Fitting a nanobody to a Bifidobacterium aminopeptidase

This site on a Bifidobacterium aminopeptidase poses a mixed chemical problem. Its strands offer backbone groups for hydrogen bonding, but aromatic and aliphatic side chains lie beside charged ones, so a binder has to cover greasy surface without stranding a charge.

Target sequence, possibly one domain of the enzyme: MTTEANDQPEPVIWFEGTLIRDPQPHGGQDDWLLETLADADGPKITIHASGEDHSANIRDNAHRGSRLMVKGTAGDEGSGIDIEATSLAFDPSHDEPDGEQ

Starting nanobody: EVQLVESGGGLVQAGGSLRLSCAASGFTFPIEYMDWYRQAPGKQRVVVASIKDDGSTFYSNSVKGRFTISRDNAKNTVYLQMNSLKPEDTAVYYCAARTPLAPGLYYEYWGQGTQVTVSS

The two are predicted to dock like this:
């Protein structure tokens, strides 16, 4: 049973996009930046993911061209991070063409 | 009134299978994604699989190849076929539905969860 008795939940950030390059280390061993586009003409969206579970998922699944879906919260203003990831999932059937430059 | 009702959880031996179902009712807007999450004891609730209304699917690494998400749009029902279950899959599994609000923003609705316990 849900514990909330309301008609409208709070809005949630979800982003679906494609990595434009391989994941980048951000600071520690389990700390990654994912640079993505939702579509070819859109802005770059930088996603930060940290923690053992996220790092394992990224190491096993993420490369330039990977399509992913991320749940998260807005990054701190001025940080260069658009989304702080709380969950990640990858589309196993999708590979992007080689995007050398 | 919006509702998500999960079923199919229970106790199963390692190597076994379970099929979870979640029926959504009361939605006045299209449900773009339906999701399965799980929360193991002492861990964060994390997405396990998601399916979009066009049939596109996304999986976490830990279940890829073993779990299959599927959806019956006519019934607003999502399923999770869980095969080759491991004790590590023990968790409360939650169904979620997302309706679009704006680019990148969704209203997200939750079921109450169903317990899956995998014994060794």
């Amino acid at each position: 049973m849900t514990t909330e008795a309301n008609d409208q939940p709070e809005p949630v950030i979800w982003f679906e996009g494609t990595l434009i390059r391989d994941p980048q280390p951000h600071g520690g061993q389990d700390d990654w930046l994912l640079e993505t586009l939702a579509d070819a003409d859109g802005p770059k969206i930088t996603i930060h993911a940290s923690g053992e579970d996220h790092s394992a998922n990224i190491r096993d699944n993420a490369h330039r061209g990977s399509r992913l879906m991320v749940k998260g919260t807005a990054g701190d203003e001025g940080s260069g991070i658009d989304i702080e990831a709380t969950s990640l999932a990858f589309d196993p059937s999708h590979d992007e063409p080689d995007g050398e430059q | 009134e919006v509702q998500l009702v999960e079923s199919g959880g229970g106790l199963v031996q390692a190597g076994g299978s379970l099929r979870l179902s979640c029926a959504a009712s009361g939605f006045t807007f299209p449900i773009e994604y339906m999701d399965w999450y799980r929360q193991a004891p002492g861990k964060q609730r994390v997405v396990v699989a998601s399916i979009k209304d066009d049939g596109s699917t996304f999986y976490s690494n830990s279940v890829k190849g073993r779990f299959t998400i599927s959806r019956d749009n006519a019934k607003n029902t999502v399923y999770l076929q869980m095969n080759s279950l491991k004790p590590e899959d023990t968790a409360v599994y939650y169904c979620a539905a997302r309706t679009p609000l704006a680019p990148g923003l969704y209203y997200e609705y939750w079921g109450q969860g169903t317990q899956v316990t995998v014994s060794s």

Nothing here was measured: the structures were predicted, and every outcome was inferred from them. Numbering is sequential along each chain and follows no antibody scheme.

In the starting model, CDR3 ran alongside target residues Pro9 to Trp14, while CDR2 lay against target Met69 and Ala89 to Pro92. Each round was compared with the working design, meaning the best one so far.

1. Phe58→Tyr and Tyr106→Phe came first. In CDR2, Phe58 rested on target Glu16, Leu68, Met69, Ala89, Phe90 and Asp91; in CDR3, Tyr106 paired backbones with target Val12 and touched Trp14. The variant ranked lower. It had no reliable predicted pose, and neither substitution could be singled out.

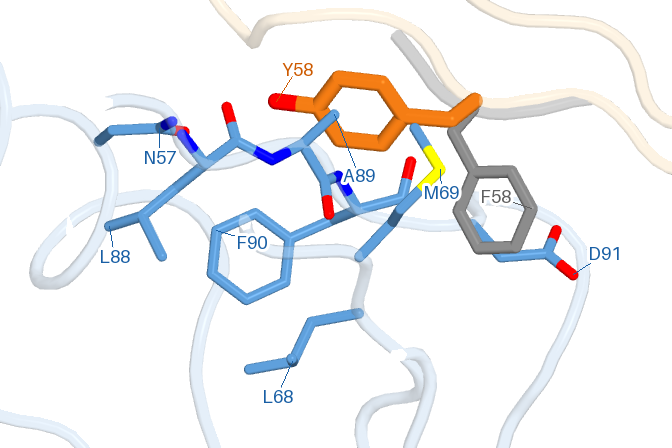
Phe58→Tyr overlaid on the earlier pose, with the old side chain gray, the new one orange, and target residues including Met69 and Phe90 blue. Each close-up shows one of several predicted models, with close polar atoms joined by dashes; some don't hold up in repeat predictions, and the text doesn't count them.

2. Tyr106→Leu was paired with Glu108→Ile. Both CDR3 residues contacted target Val12 and Trp14, and Glu108 formed a salt bridge with target Lys71. This pair ranked far lower. No dependable pose emerged, though losing an aromatic ring and a charge partner together was a plausible cost.

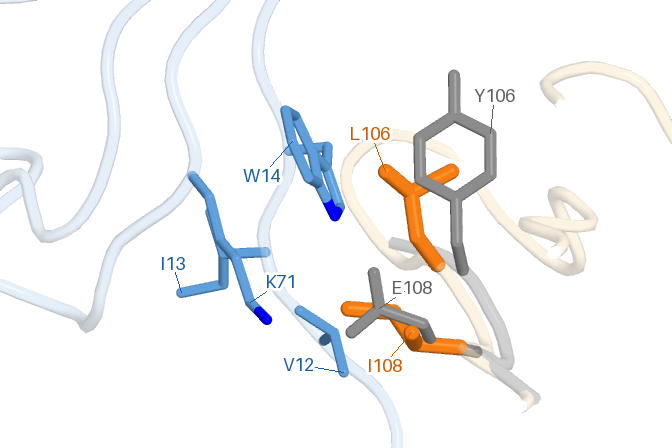
Tyr106→Leu and Glu108→Ile on the earlier pose, near target Val12, Trp14 and Lys71.

3. Ser50→Arg accompanied Phe58→Tyr in CDR2. Ser50 only grazed target Met69, part of the patch under Phe58. The result ranked far lower and could not be placed with confidence. A long, charged arginine may have been hard to accommodate, but it was not tested alone.

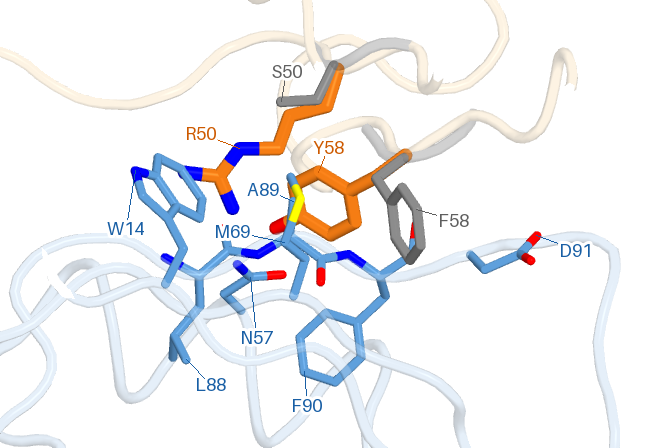
Ser50→Arg and Phe58→Tyr on the earlier pose, near target Trp14, Met69 and Phe90.

4. Tyr33→Met replaced a CDR1 side chain that hydrogen-bonded to target Glu16 and leaned on Met69. It ranked lower. Methionine cannot donate that hydrogen bond, but with the pose uncertain, the cause remained open.

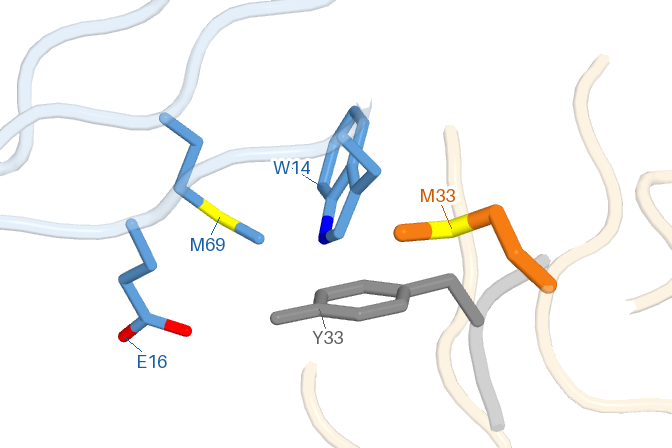
Tyr33→Met beside target Trp14, Glu16 and Met69.

5. Tyr33→Gly removed the same side chain entirely, and the ranking stayed about level, so tyrosine was retained. Gly33 made no consistent contact. Binder Tyr37 lost its hydrogen bond to target Lys71, while binder Asn61 reached target Pro92 and binder Lys64 paired with target Asp91. Tyrosine's contacts thus seemed dispensable, and their loss alone could not explain the methionine result.

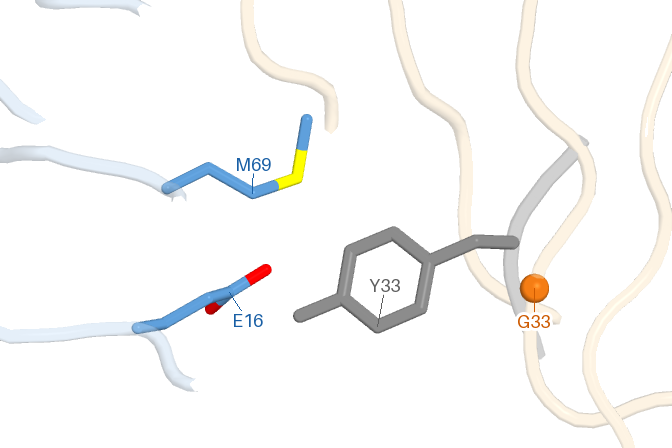
Tyr33→Gly beside target Glu16 and Met69.

6. Tyr33→Arg and Phe58→His changed two rings that contacted target Glu16 and Met69. Together they ranked far lower, without a trustworthy pose. More polar side chains may have suited the greasy methionine poorly.

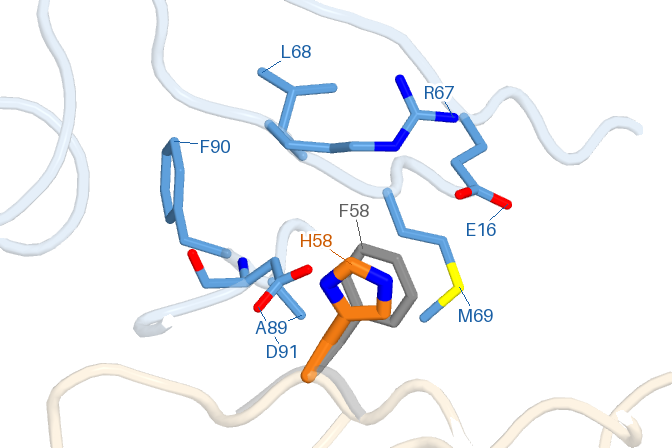
Phe58→His on the earlier pose, near target Glu16, Met69 and Phe90.

7. Lys52→Tyr came with Arg98→Ile. Lys52 in CDR2 brushed target Glu16, and Arg98 in CDR3 lay against target Trp14. The combination ranked lower, with a pose too uncertain to explain why. The starting nanobody remained the working design.

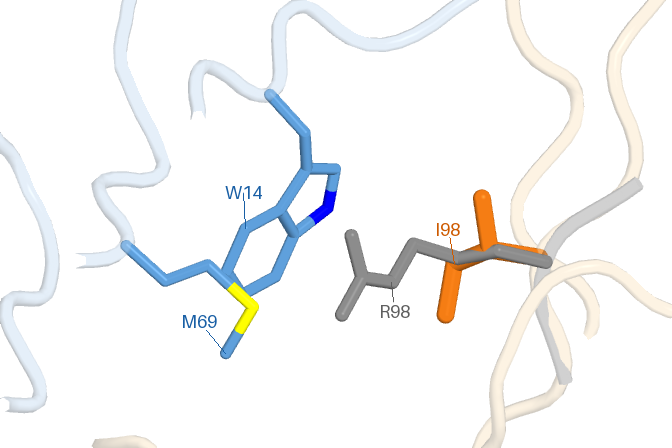
Arg98→Ile on the earlier pose, near target Trp14 and Met69.

8. Gly104→Phe and Tyr106→Phe altered CDR3 residues whose backbones bonded to target Trp14 and Val12, respectively. The variant ranked higher, and both substitutions were kept. Those bonds survived, and Phe104 added packing against target Phe15. Binder Tyr59 gained a backbone hydrogen bond to target Asp91, although binder Tyr37 lost its bond to target Lys71. The new aromatic contact plausibly helped, but neither substitution was isolated.

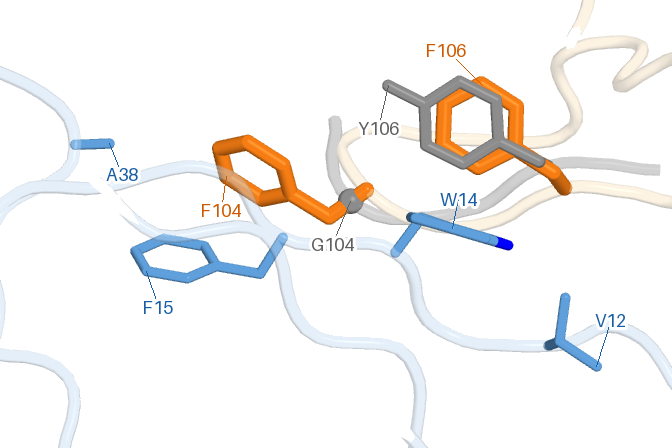
Gly104→Phe and Tyr106→Phe with target Val12, Trp14 and Phe15.

9. Arg98→His put a compact ring where arginine met target Trp14. It ranked higher and joined the working design. His98 still touched that tryptophan, now alongside binder Tyr33 and Asp35, while binder Val47 lost contact with it. Tyr33 also regained its hydrogen bond to target Glu16. The shorter side chain may have let its neighbours settle around the indole.

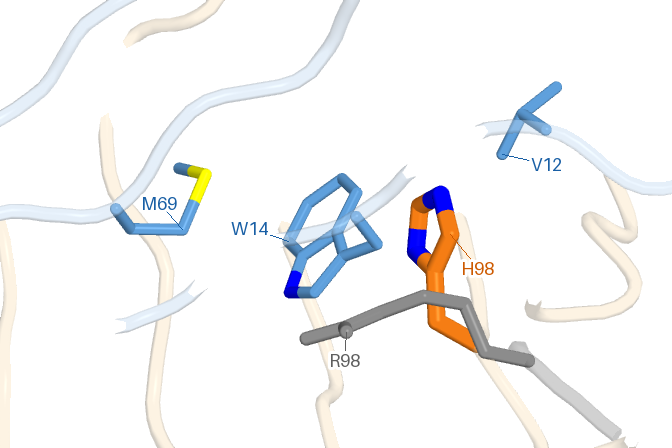
Arg98→His with target Val12, Trp14 and Met69.

10. Phe58→Tyr was tried alone, on a ring whose contacts now included target Arg67. It ranked far lower. Tyr58 kept most of the packing and hydrogen-bonded to target Glu16, but lost Arg67, and binder Asn61 no longer rested on target Asn57. Accommodating the hydroxyl perhaps cost more than its hydrogen bond repaid.

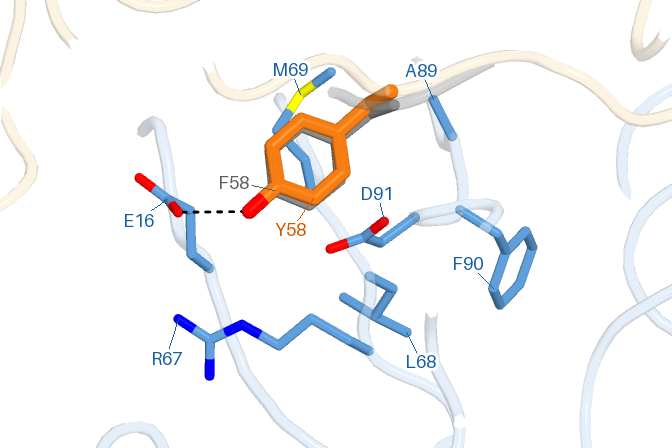
Phe58→Tyr among target Glu16, Arg67, Met69 and Phe90.

11. His98→Trp enlarged the ring touching target Trp14. The design ranked far lower. Trp98 reached target Val12 and Lys71 as well, but packing was lost between binder Asn61 and target Asn57, and between binder Leu105 and target Ile13. The bulk may have disturbed the wider fit.

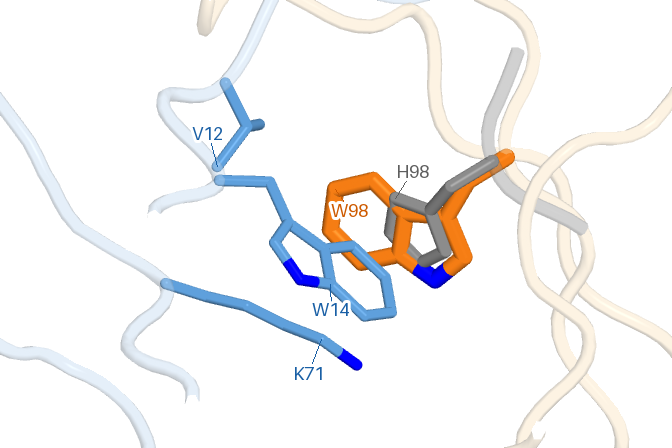
His98→Trp with target Val12, Trp14 and Lys71.

12. Thr57→Ala was combined with Tyr107→Leu. Thr57 in CDR2 skimmed target Phe90 to Pro92, and Tyr107 in CDR3 sat on target Pro11. The pair ranked higher and was carried forward. Ala57 stayed peripheral, while Leu107 contacted both target Pro9 and Pro11. Binder Tyr37 recovered its bond to target Lys71, and binder Trp110 gained a backbone hydrogen bond to target Asn6. Leucine may have fitted the prolines better, though either substitution could have contributed.

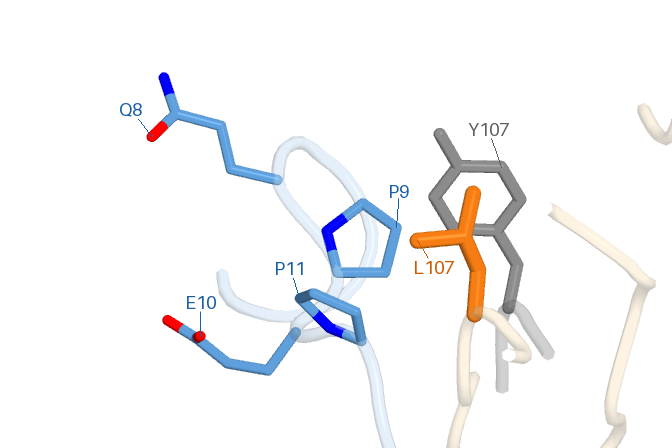
Tyr107→Leu beside target Pro9 and Pro11.

13. Phe58→Tyr returned with Glu108→His, changing the ring on the target's Met69 patch and the salt-bridge partner of its Lys71. This ranked far lower. Tyr58 again bonded to target Glu16, and His108 hydrogen-bonded to target Lys71 and, backbone to backbone, Glu10. The salt bridge was gone, but Tyr58 alone had already caused a large drop, so histidine's share was unclear.

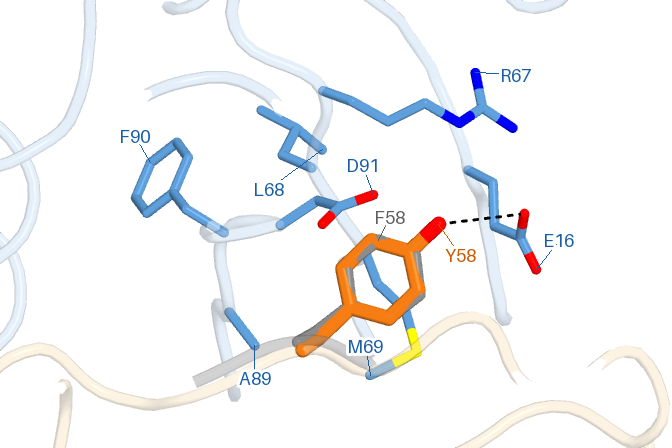
Phe58→Tyr near target Glu16, Met69 and Asp91.

14. Phe58→Val put a small branched side chain in place of the ring spanning that patch. It ranked far lower. Val58 reached only target Met69, Ala89 and Asp91, and the binder's framework residues Tyr37 and Asn61 lost contacts too. The poorer fit seemed to extend beyond the substituted position.

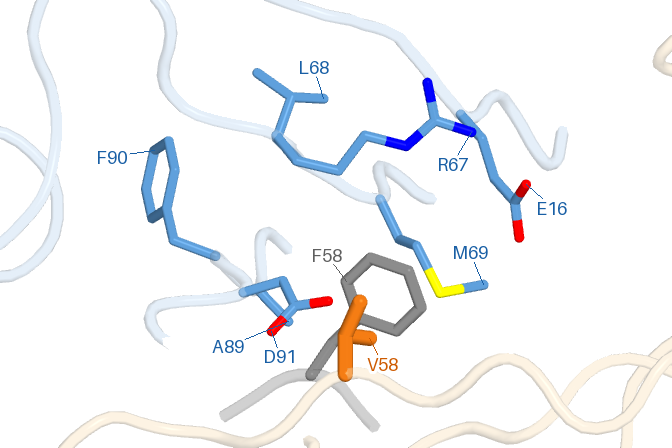
Phe58→Val near target Met69, Ala89 and Asp91.

15. Phe58→Leu and Tyr109→Ala removed the same CDR2 ring and a CDR3 ring resting on target Asn6 and Pro9. The variant ranked far lower and gave no convincing pose. Trimming two separate contact areas may have left too little to position the nanobody.

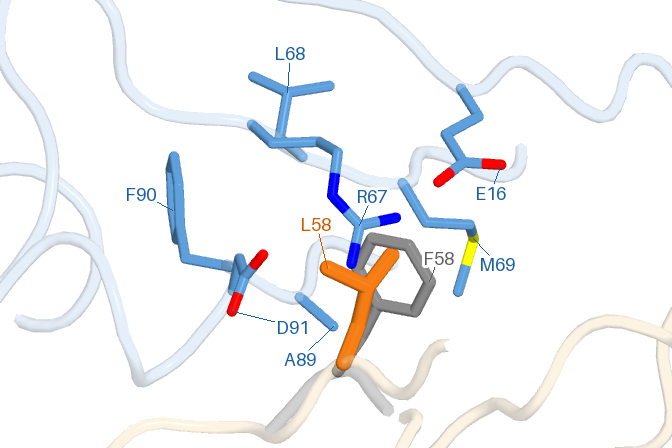
Phe58→Leu near target Leu68, Met69 and Phe90.

16. Phe29→Gly went with Phe58→Ile. Unlike the extensively packed Phe58, Phe29 in CDR1 had no lasting target contact. These substitutions ranked far lower. Ile58 touched only target Met69, and binder Tyr59 lost its backbone pairing with target Phe90. That suggested a loosened CDR2, although an effect of Gly29 on the nanobody's own structure could not be excluded.

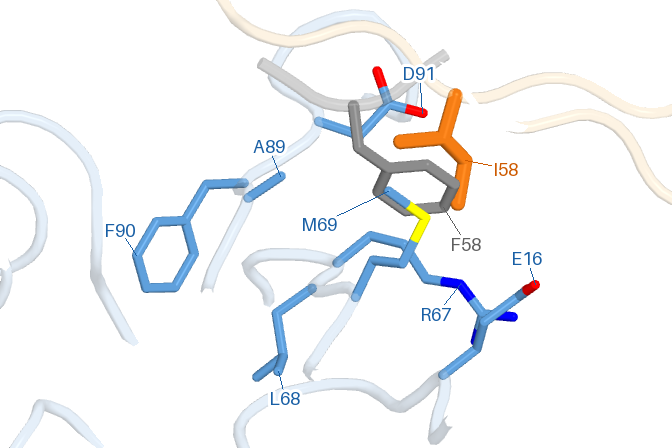
Phe58→Ile near target Met69, Ala89 and Phe90.

17. Tyr59→Gly was joined by Tyr109→Ile. Tyr59 in CDR2 paired backbones with target Phe90 and covered Pro92, while Tyr109 touched target Asn6 and Pro9. The result ranked far lower. Gly59 kept only the backbone bond and Ile109 only the proline contact, and hydrogen bonds from binder Lys64 and Trp110 to the target disappeared. One or both rings probably helped steady the interface.

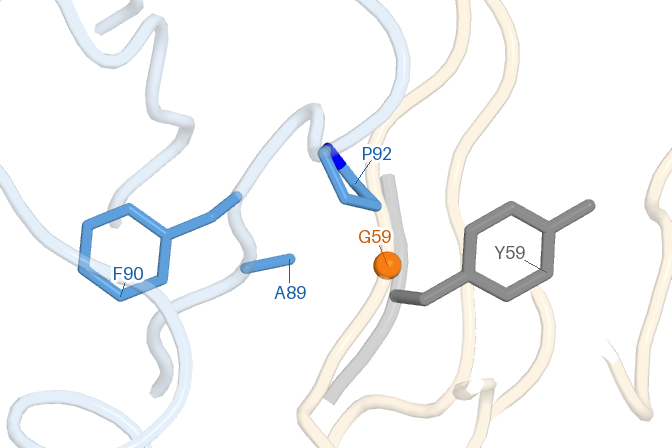
Tyr59→Gly beside target Ala89, Phe90 and Pro92.

18. Phe58→Ala cut the side chain on the target's Met69 patch back to a methyl group. It ranked lower. Ala58 retained target Met69, Ala89 and Phe90, and binder Asp35 gained a salt bridge with target Lys71. Such adjustments might explain why the drop was milder than with valine; size alone could not.

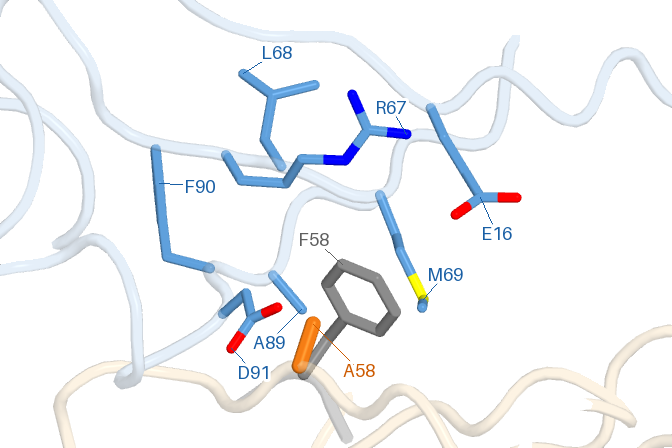
Phe58→Ala near target Met69, Ala89 and Phe90.

The best design came from round 12 and carried Thr57→Ala, Arg98→His, Gly104→Phe, Tyr106→Phe and Tyr107→Leu. It ranked far higher than the start, with a confidently predicted interface.

Final sequence: EVQLVESGGGLVQAGGSLRLSCAASGFTFPIEYMDWYRQAPGKQRVVVASIKDDGSAFYSNSVKGRFTISRDNAKNTVYLQMNSLKPEDTAVYYCAAHTPLAPFLFLEYWGQGTQVTVSS

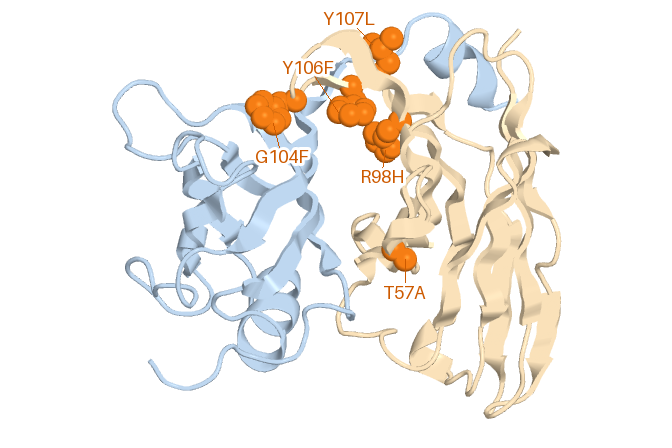
The final complex, with the target pale blue, the binder pale orange and the side chains that differ from the start as orange spheres.

For this target, the predictions favored two regions of backbone pairing, each supported by well-fitted side chains. In CDR2, that meant phenylalanine at 58 over the target's Met69 patch, with Tyr59 against target Phe90 and Pro92. In CDR3, it meant a compact histidine at 98 against target Trp14, the only gain traced to a single substitution. The favored loop also had phenylalanines at 104 and 106 on target Phe15 and Trp14, Leu107 and Tyr109 on the target's prolines, and an acidic Glu108 facing target Lys71, though the evidence for these came from paired substitutions.

The predictions argued against adding a hydroxyl or removing the ring at binder position 58, and against tryptophan at 98 or methionine at 33. They also gave little reason to chase an extra local contact at the expense of the fit elsewhere.